Designing a nanobody against a DUF2200 protein

A proline set within a helix marks this binding site on the DUF2200 domain-containing protein of Intestinibaculum porci. A tyrosine and a leucine flank it, and a lysine lies one turn away.

The target sequence: MPSKIYSMSFAKIYPLLVQKVVRKGRLPEEADAVISLLTGYSSEEIHAACEANVDYSTFFANAPHYHEHADALKGRVCNVRVETIEEPLMKQIRQLDLLIDLLAKGKSLEAITSLFGE

The starting nanobody: DVQLVESGGGLVQAGGSLGLSCAASGTIDGFLTMGWYRQAPGKQREMVATSYKAGFAIYADSAKGRFTISRDNAKNTVYLQMNSLKPEDTAVYYCNYLGALGEYGVEEYWGQGTQVTVSS

Modelled complex:
């Protein structure tokens, strides 16, 4: 259920995101990098969010600098095109899912960064 | 299924040290974290330390600087070294493994617990 994801602990979500990239031979630091790119959190702040056991909705609400061009992201993840999502929190969740999925599929951090346009 | 076998609990004097270990048996595909929780009488179970597959660990404020979590991936074993123990550390300590179950699902595995008693 989409609403159940909102209250799920980031301490449990973060390792799921990392595993998606590590099992494809990428480094955990690369997962941190795409999270940072989208949300403005540093790697240390990402880990601190795990330690504080914030839920996913709070994690996004507290993002220091959500990317101003995040709406440029387009693509399919979890059988949904991200650009079609109207609910703001679910859109943010799927935007991050898209970036993690692209990283796991072999896209470079440079290529991923360019998806935001300017 | 994963089975967790804890060891190392016991009675220790305040200021002393104690090491806990937890060996996992069975198949551990998709494990995300290994860690330790504790529950004192009349209190809710709380996280003590968690080791992430990504290579960092987090600690409860009460454990920082005194407890160290470590992992032996070859043995599927997690350890908790507890130093400078206080009576407030008296609790049942539980081993916890977190495994992935689908895209946003998790499955938790728990040991039966080992008693740690710190006398003043």
């Amino acid at each position: 259920m989409p609403s159940k994801i909102y209250s799920m602990s980031f301490a449990k979500i973060y390792p799921l995101l990392v595993q998606k990239v590590v099992r494809k031979g990428r480094l955990p630091e690369e997962a941190d990098a795409v999270i940072s790119l989208l949300t403005g959190y540093s790697s240390e702040e990402i880990h601190a969010a795990c330690e504080a056991n914030v839920d996913y909705s709070t994690f996004f609400a507290n993002a220091p600098h959500y990317h101003e061009h995040a709406d440029a992201l387009k693509g399919r993840v979890c059988n949904v095109r991200v650009e079609t999502i109207e609910e703001p929190l679910m859109k943010q969740i799927r935007q991050l899912d898209l970036l993690i999925d692209l990283l796991a599929k072999g896209k470079s951090l440079e290529a991923i960064t360019s998806l935001f346009g300017e | 299924d994963v089975q967790l076998v804890e060891s190392g609990g016991g009675l220790v004097q305040a200021g002393g040290s104690l090491g806990l270990s937890c060996a996992a048996s069975g198949t551990i595909d998709g494990f995300l974290t290994m860690g330790w929780y504790r529950q004192a009488p009349g209190k809710q179970r709380e996280m003590v330390a968690t080791s992430y597959k990504a290579g960092f660990a987090i600690y409860a404020d009460s454990a920082k600087g005194r407890f160290t979590i470590s992992r032996d991936n070859a043995k599927n074993t997690v350890y908790l070294q507890m130093n400078s123990l206080k009576p407030e550390d008296t609790a049942v300590y539980y081993c916890n493994y977190l495994g992935a179950l689908g895209e946003y699902g998790v499955e938790e595995y728990w040991g039966q617990g080992t008693q740690v008693t710190v006398s003043s």

Residues are numbered sequentially along each chain, without an antibody numbering scheme. Of the binder's three loops, CDR1 and CDR2 meet the target around that proline, P15, while CDR3 reaches the target's K12, L16 and D97. Each round edits the best design so far and is compared with it. All structures and binding changes here come from a computational model, and none is measured.

Round 1. L32V shortens a CDR1 leucine that rests against the target's P15, L16 and Q19. The predicted verdict is an improved binder, and the edit is kept. Valine touches only P15, and other contacts rearrange: binder M47, A54 and F56 gain target E51, V22 and P28 respectively, while binder Y52 loses its hydrogen bond to the backbone of target A11. The smaller side chain may let CDR2 settle more comfortably.

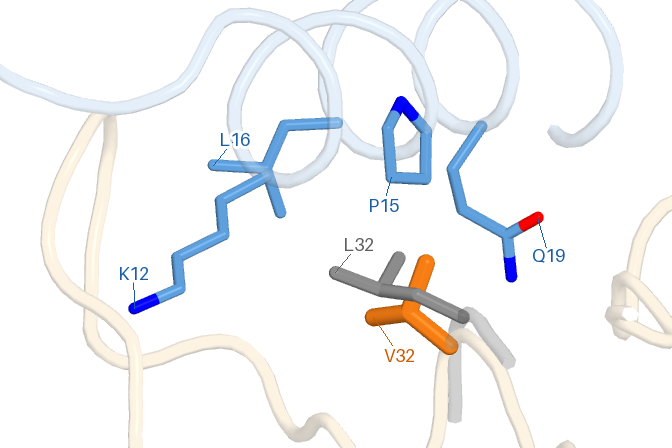
L32V beside target K12, P15, L16 and Q19, with the old side chain gray, the new one orange and the target's residues blue. Each close-up shows one of several predicted models, with close polar atoms joined by dashes; some don't hold up in repeat predictions, and the text doesn't count them.

Round 2. L98G removes a CDR3 side chain that lies against the target's K12. The variant is predicted to be strongly affinity-lowering and is dropped. The model finds no reliable placement for it. Leucine probably covers the hydrocarbon stem of the lysine, whereas glycine would leave a gap and loosen the loop.

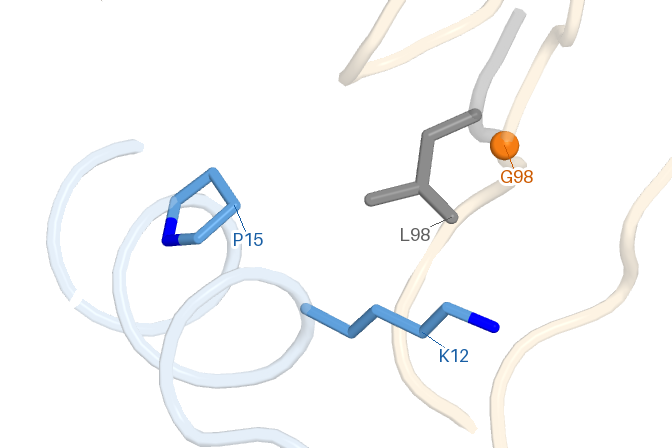
L98G with target K12 and P15.

Round 3. D29R in CDR1 and G99A in CDR3 change residues that have no lasting contact with the target. With this pair, predicted binding improves, and both carry forward. The new residues also stay off the target, though binder K53 now meets target Q19. Altered charge or a stiffer CDR3 could help, but neither edit can be credited alone.

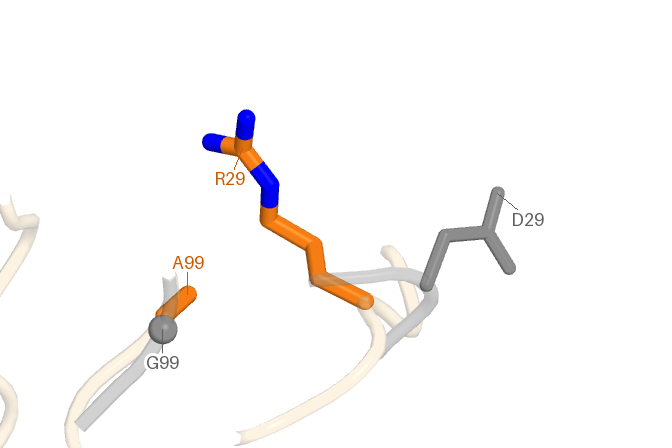
D29R and G99A, with no target residue near enough to draw.

Round 4. A57S in CDR2 and E107Q in CDR3 also alter positions without a steady target partner. The computed verdict is an improved binder, so both stay. Neither gains a contact, but binder E103 now nestles against target K20, its salt bridge partner. The contacts do little to explain the gain.

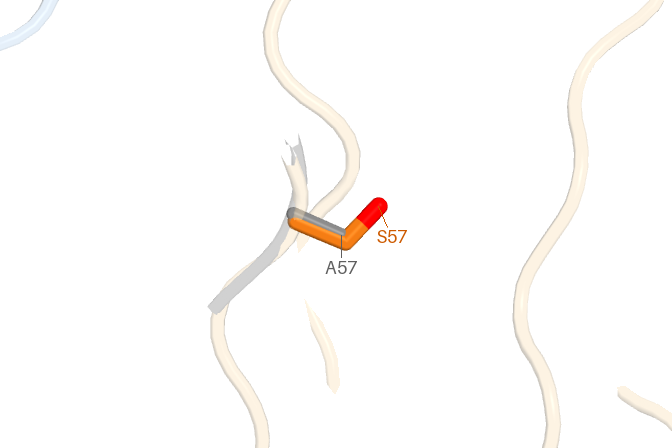
A57S, with no target residue close enough to show.

Round 5. L98I and V106D change two CDR3 residues that share the target's K12, with the valine also touching target M8 and L16. The model marks the variant as sharply affinity-lowering, and it is set aside. No dependable bound structure emerges. Burying aspartate among greasy side chains is probably costly, although isoleucine's different branching may contribute.

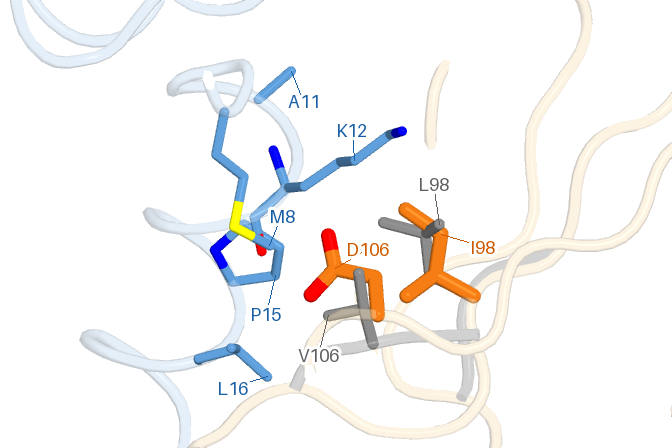
V106D and L98I laid onto the earlier design's pose, near target M8, K12 and L16.

Round 6. Y52F takes the hydroxyl off a CDR2 tyrosine lying against target Y14 and P15, and A100M lengthens a CDR3 residue that grazes target L16. With these edits, predicted binding weakens greatly, and neither is kept. The binder shifts: F52 adds target C50 and M100 reaches target Q19 and K20, but the contacts gained in round 1 disappear. Either edit could have pushed it into a poorer position.

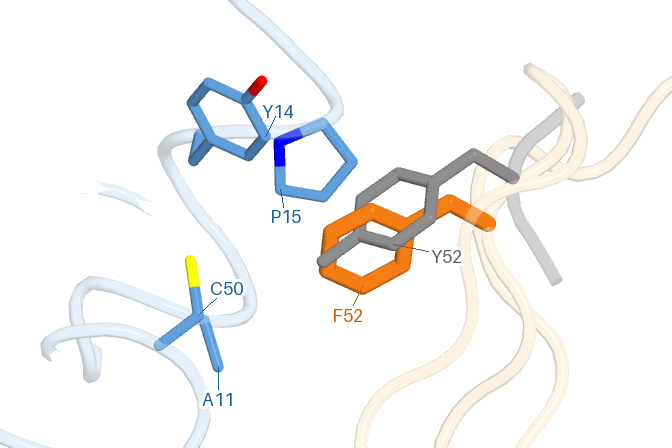
Y52F among target A11, Y14, P15 and C50.

Round 7. L98I, beside target K12, comes with Y104R, which replaces a CDR3 tyrosine that touches target I5 and hydrogen-bonds to target D97. The predicted verdict is a badly impaired binder, and the pair is discarded. Its placement is uncertain. Arginine could in principle pair with aspartate, but may be a poor substitute for the ring; the isoleucine could also be responsible.

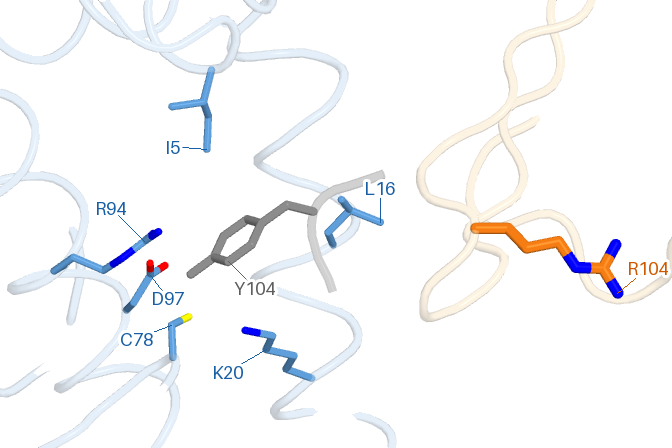
Y104R overlaid on the earlier design's pose, with target I5, R94 and D97 among the residues drawn.

Round 8. Y52M swaps the binder's ring at target Y14 and P15 for a flexible chain. The variant is computed to be strongly affinity-lowering and is dropped. Methionine reaches the same two residues, but binder V106 loses target M8. Touching the same partners seems insufficient, perhaps because a flat, rigid ring suits proline better.

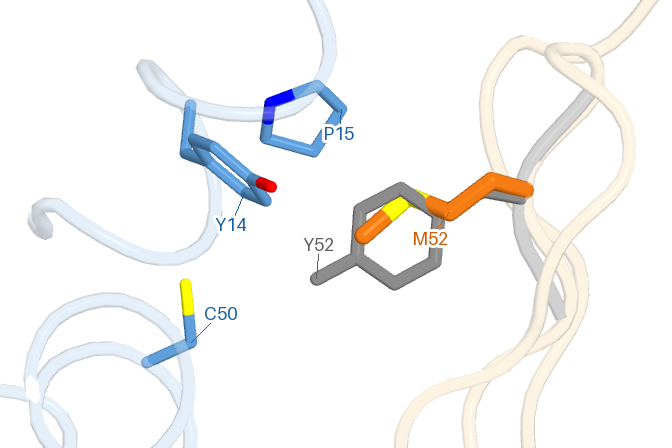
Y52M against target Y14, P15 and C50.

Round 9. E108W replaces the CDR3 glutamate that forms a salt bridge with target K12. With E108W, modelled binding weakens sharply, so the glutamate stays. The model cannot settle on a bound arrangement. Tryptophan removes the charge pairing and adds considerable bulk, and either might disrupt this patch.

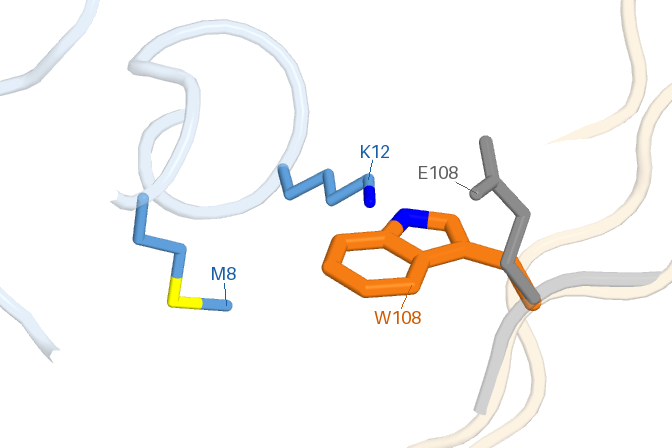
E108W placed on the earlier design's pose, beside target M8 and K12.

Round 10. In CDR3, A100G trims a residue that brushes target L16, and V106T puts a hydroxyl into the contact with target M8, K12 and L16. The computed verdict is a much impaired binder, and both are left behind. Threonine only skims M8 and L16, and binder E103 loses its salt bridge to target K20. Position 106 may need a fully nonpolar side chain, though glycine could also slacken the loop.

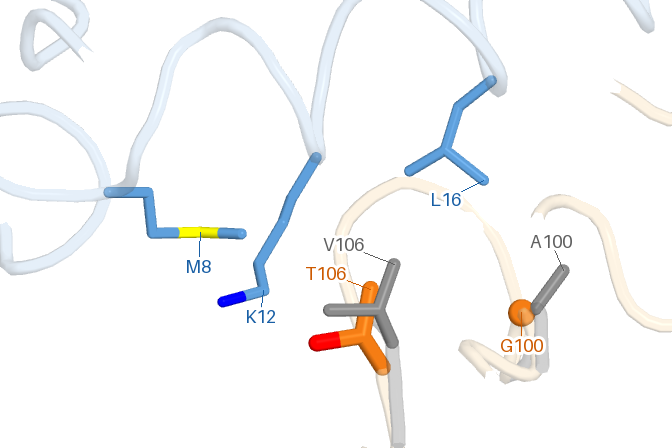
V106T and A100G with target M8, K12 and L16.

Round 11. In CDR2, Y52E puts an acid where the ring meets target Y14 and P15, and A54V enlarges the residue touching target V22. The pair is predicted to lower affinity greatly and is not kept. There is no trustworthy structure to inspect. A charge on this largely nonpolar surface is a likely problem, with crowding by valine another possibility.

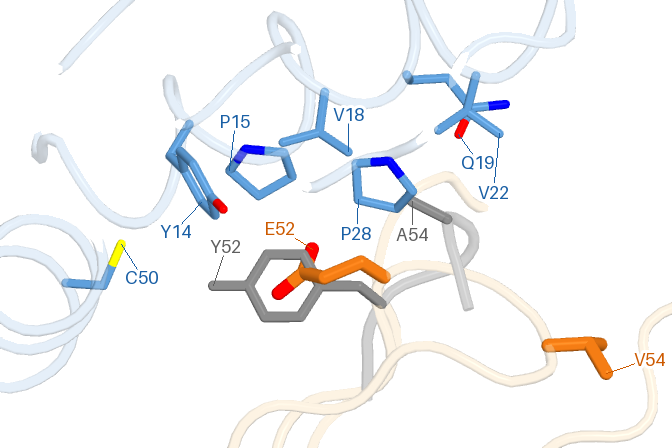
Y52E and A54V near target Y14, P15, V22 and P28.

Round 12. A54N makes the binder's contact with target V22 larger and polar, while E108L removes its charged partner for target K12. With both, expected binding weakens steeply, and the best design so far stands. The binder has no well-defined position. Losing the salt bridge would fit round 9, but asparagine's share cannot be separated.

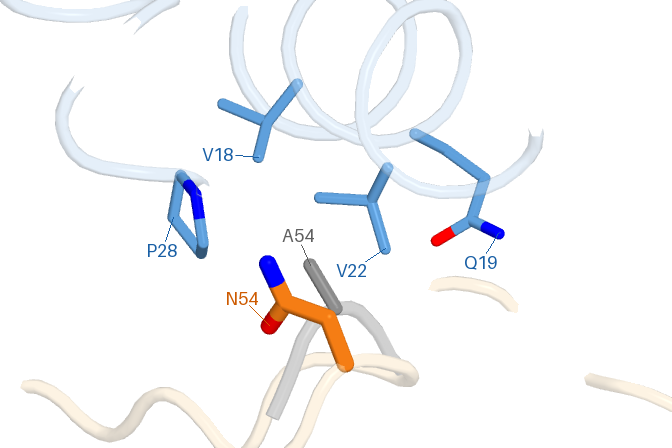
A54N laid onto the earlier design's pose, with target V18, Q19, V22 and P28.

Round 13. L98H brings a polar ring to the binder's contact with target K12, and Y104V shrinks the tyrosine at target I5 and D97. The predicted verdict is a severely impaired binder, and neither edit survives. The model cannot place it with confidence. Valine lacks tyrosine's reach and hydroxyl, and histidine may cover the lysine's stem poorly.

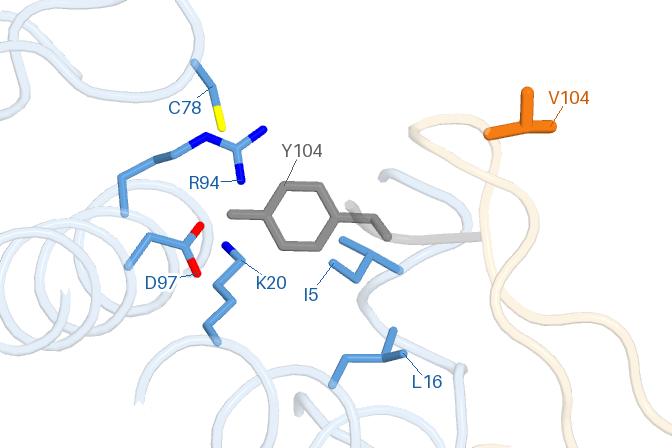
Y104V on the earlier design's pose, with surrounding target residues including I5, L16 and D97.

Round 14. Y52K puts a positive charge in place of the binder's ring at target Y14 and P15. The model classes it as strongly affinity-lowering, and tyrosine stays. No convincing complex results. Since uncharged methionine also fares badly, losing tyrosine's shape probably matters beyond any cost of charge.

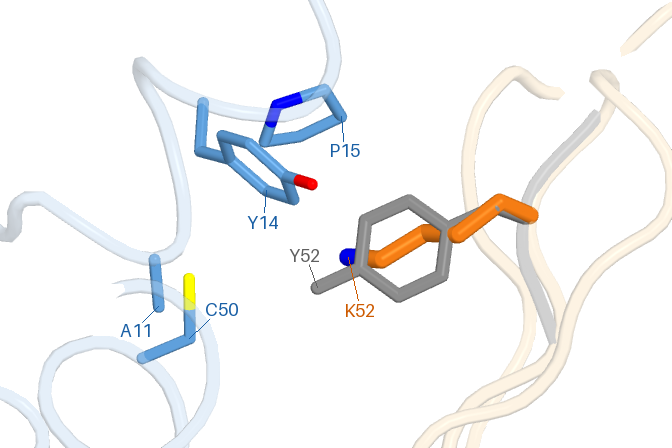
Y52K overlaid on the earlier design's pose, near target A11, Y14, P15 and C50.

Round 15. K53S shortens the CDR2 lysine that leans on target Q19. With K53S, predicted binding weakens, plainly though less than in the earlier losses, and the edit is dropped. Serine holds no steady contact, which suggests that lysine's length is what reaches the glutamine.

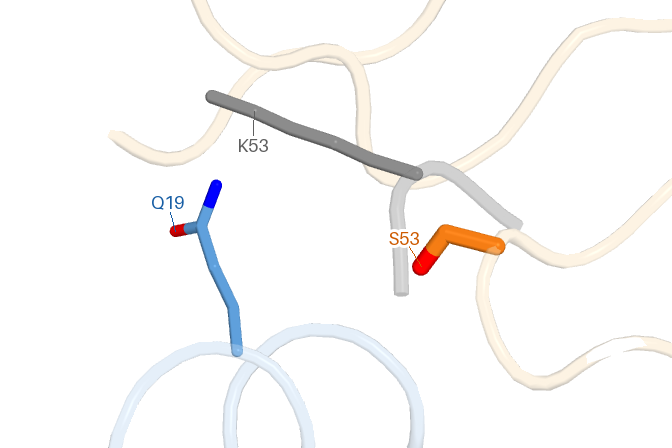
K53S beside target Q19.

Round 16. G105E adds an acidic side chain to a CDR3 glycine that just brushes target L16. The computed verdict is an improved binder, and the edit is kept. Glutamate still only grazes L16, but neighboring binder Y104 gains target Y56, while binder V32 and E103 lose packing against target L16 and K20 respectively. Replacing glycine may steady the loop and seat the tyrosine better.

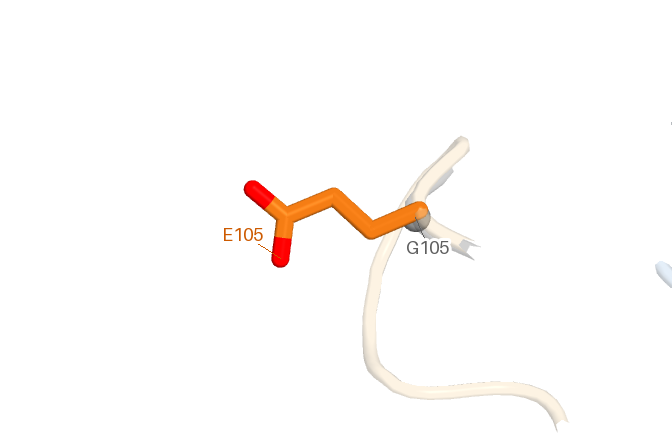
G105E, with no target residue within drawing distance.

Round 17. F56L changes the CDR2 ring touching target Y14, V18 and P28, and Y104K changes the CDR3 ring touching target I5, I13, Y56 and D97. The variant is predicted to be heavily affinity-lowering and is set aside. Its bound position is unresolved. Both loops give up a broad aromatic surface, and either loss could account for the result.

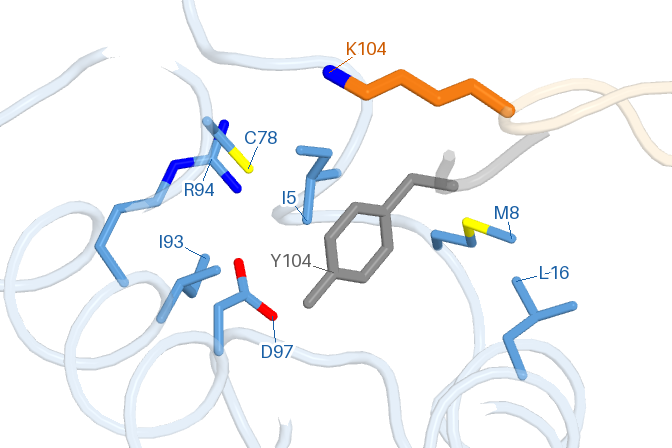
Y104K laid onto the earlier design's pose, among target residues including I5, M8, I93 and D97.

Round 18. Y52F removes the binder's hydroxyl near target Y14 and P15, while F56A removes its ring at target Y14, V18 and P28. With these edits, modelled binding weakens greatly, and neither carries forward. Binder F52 leaves Y14 for target V18, Q19 and V22 while keeping P15, and A56 touches only target V22 and P28. The remaining ring may be sliding into the vacated space, leaving neither residue on Y14.

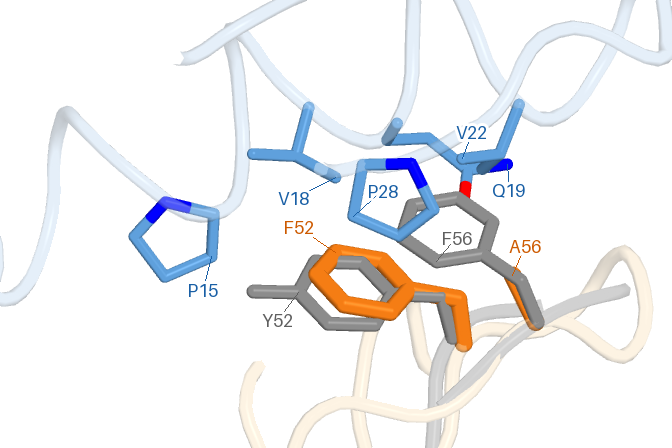
Y52F and F56A, with the old binder laid onto the new pose, near target P15, V18, Q19, V22 and P28.

The best design overall comes from round 16. It carries D29R, L32V, A57S, G99A, G105E and E107Q, has a confidently modelled interface, and is predicted to bind far better than the start.

Its sequence: DVQLVESGGGLVQAGGSLGLSCAASGTIRGFVTMGWYRQAPGKQREMVATSYKAGFSIYADSAKGRFTISRDNAKNTVYLQMNSLKPEDTAVYYCNYLAALGEYEVQEYWGQGTQVTVSS

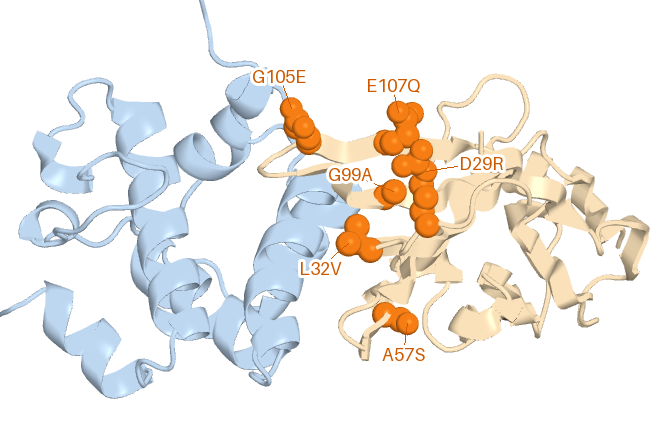
The whole final complex, with the target pale blue, the binder pale orange and the side chains that differ from the start as orange spheres.

Around the target's Y14 and P15, the predictions favor tyrosine at binder position 52, a compact valine at 32, and a long lysine at 53 to reach target Q19. At the target's K12, they favor a leucine at binder position 98 for packing and a glutamate at 108 for the salt bridge. Single edits support each of these choices.

Paired edits suggest, less firmly, keeping the binder's aromatic F56 against target Y14, V18 and P28, its small A54 against target V22, its nonpolar V106 against target M8 and L16, and its Y104 for both packing and the hydrogen bond to target D97. The changes to avoid, according to the model, are trading interface rings for flexible or charged chains, putting polar groups into the nonpolar contacts, and breaking the salt bridge to K12. The predicted gains come from a modest trim at binder position 32 and from loop positions that touch the target little or not at all, with the main contact residues left in place.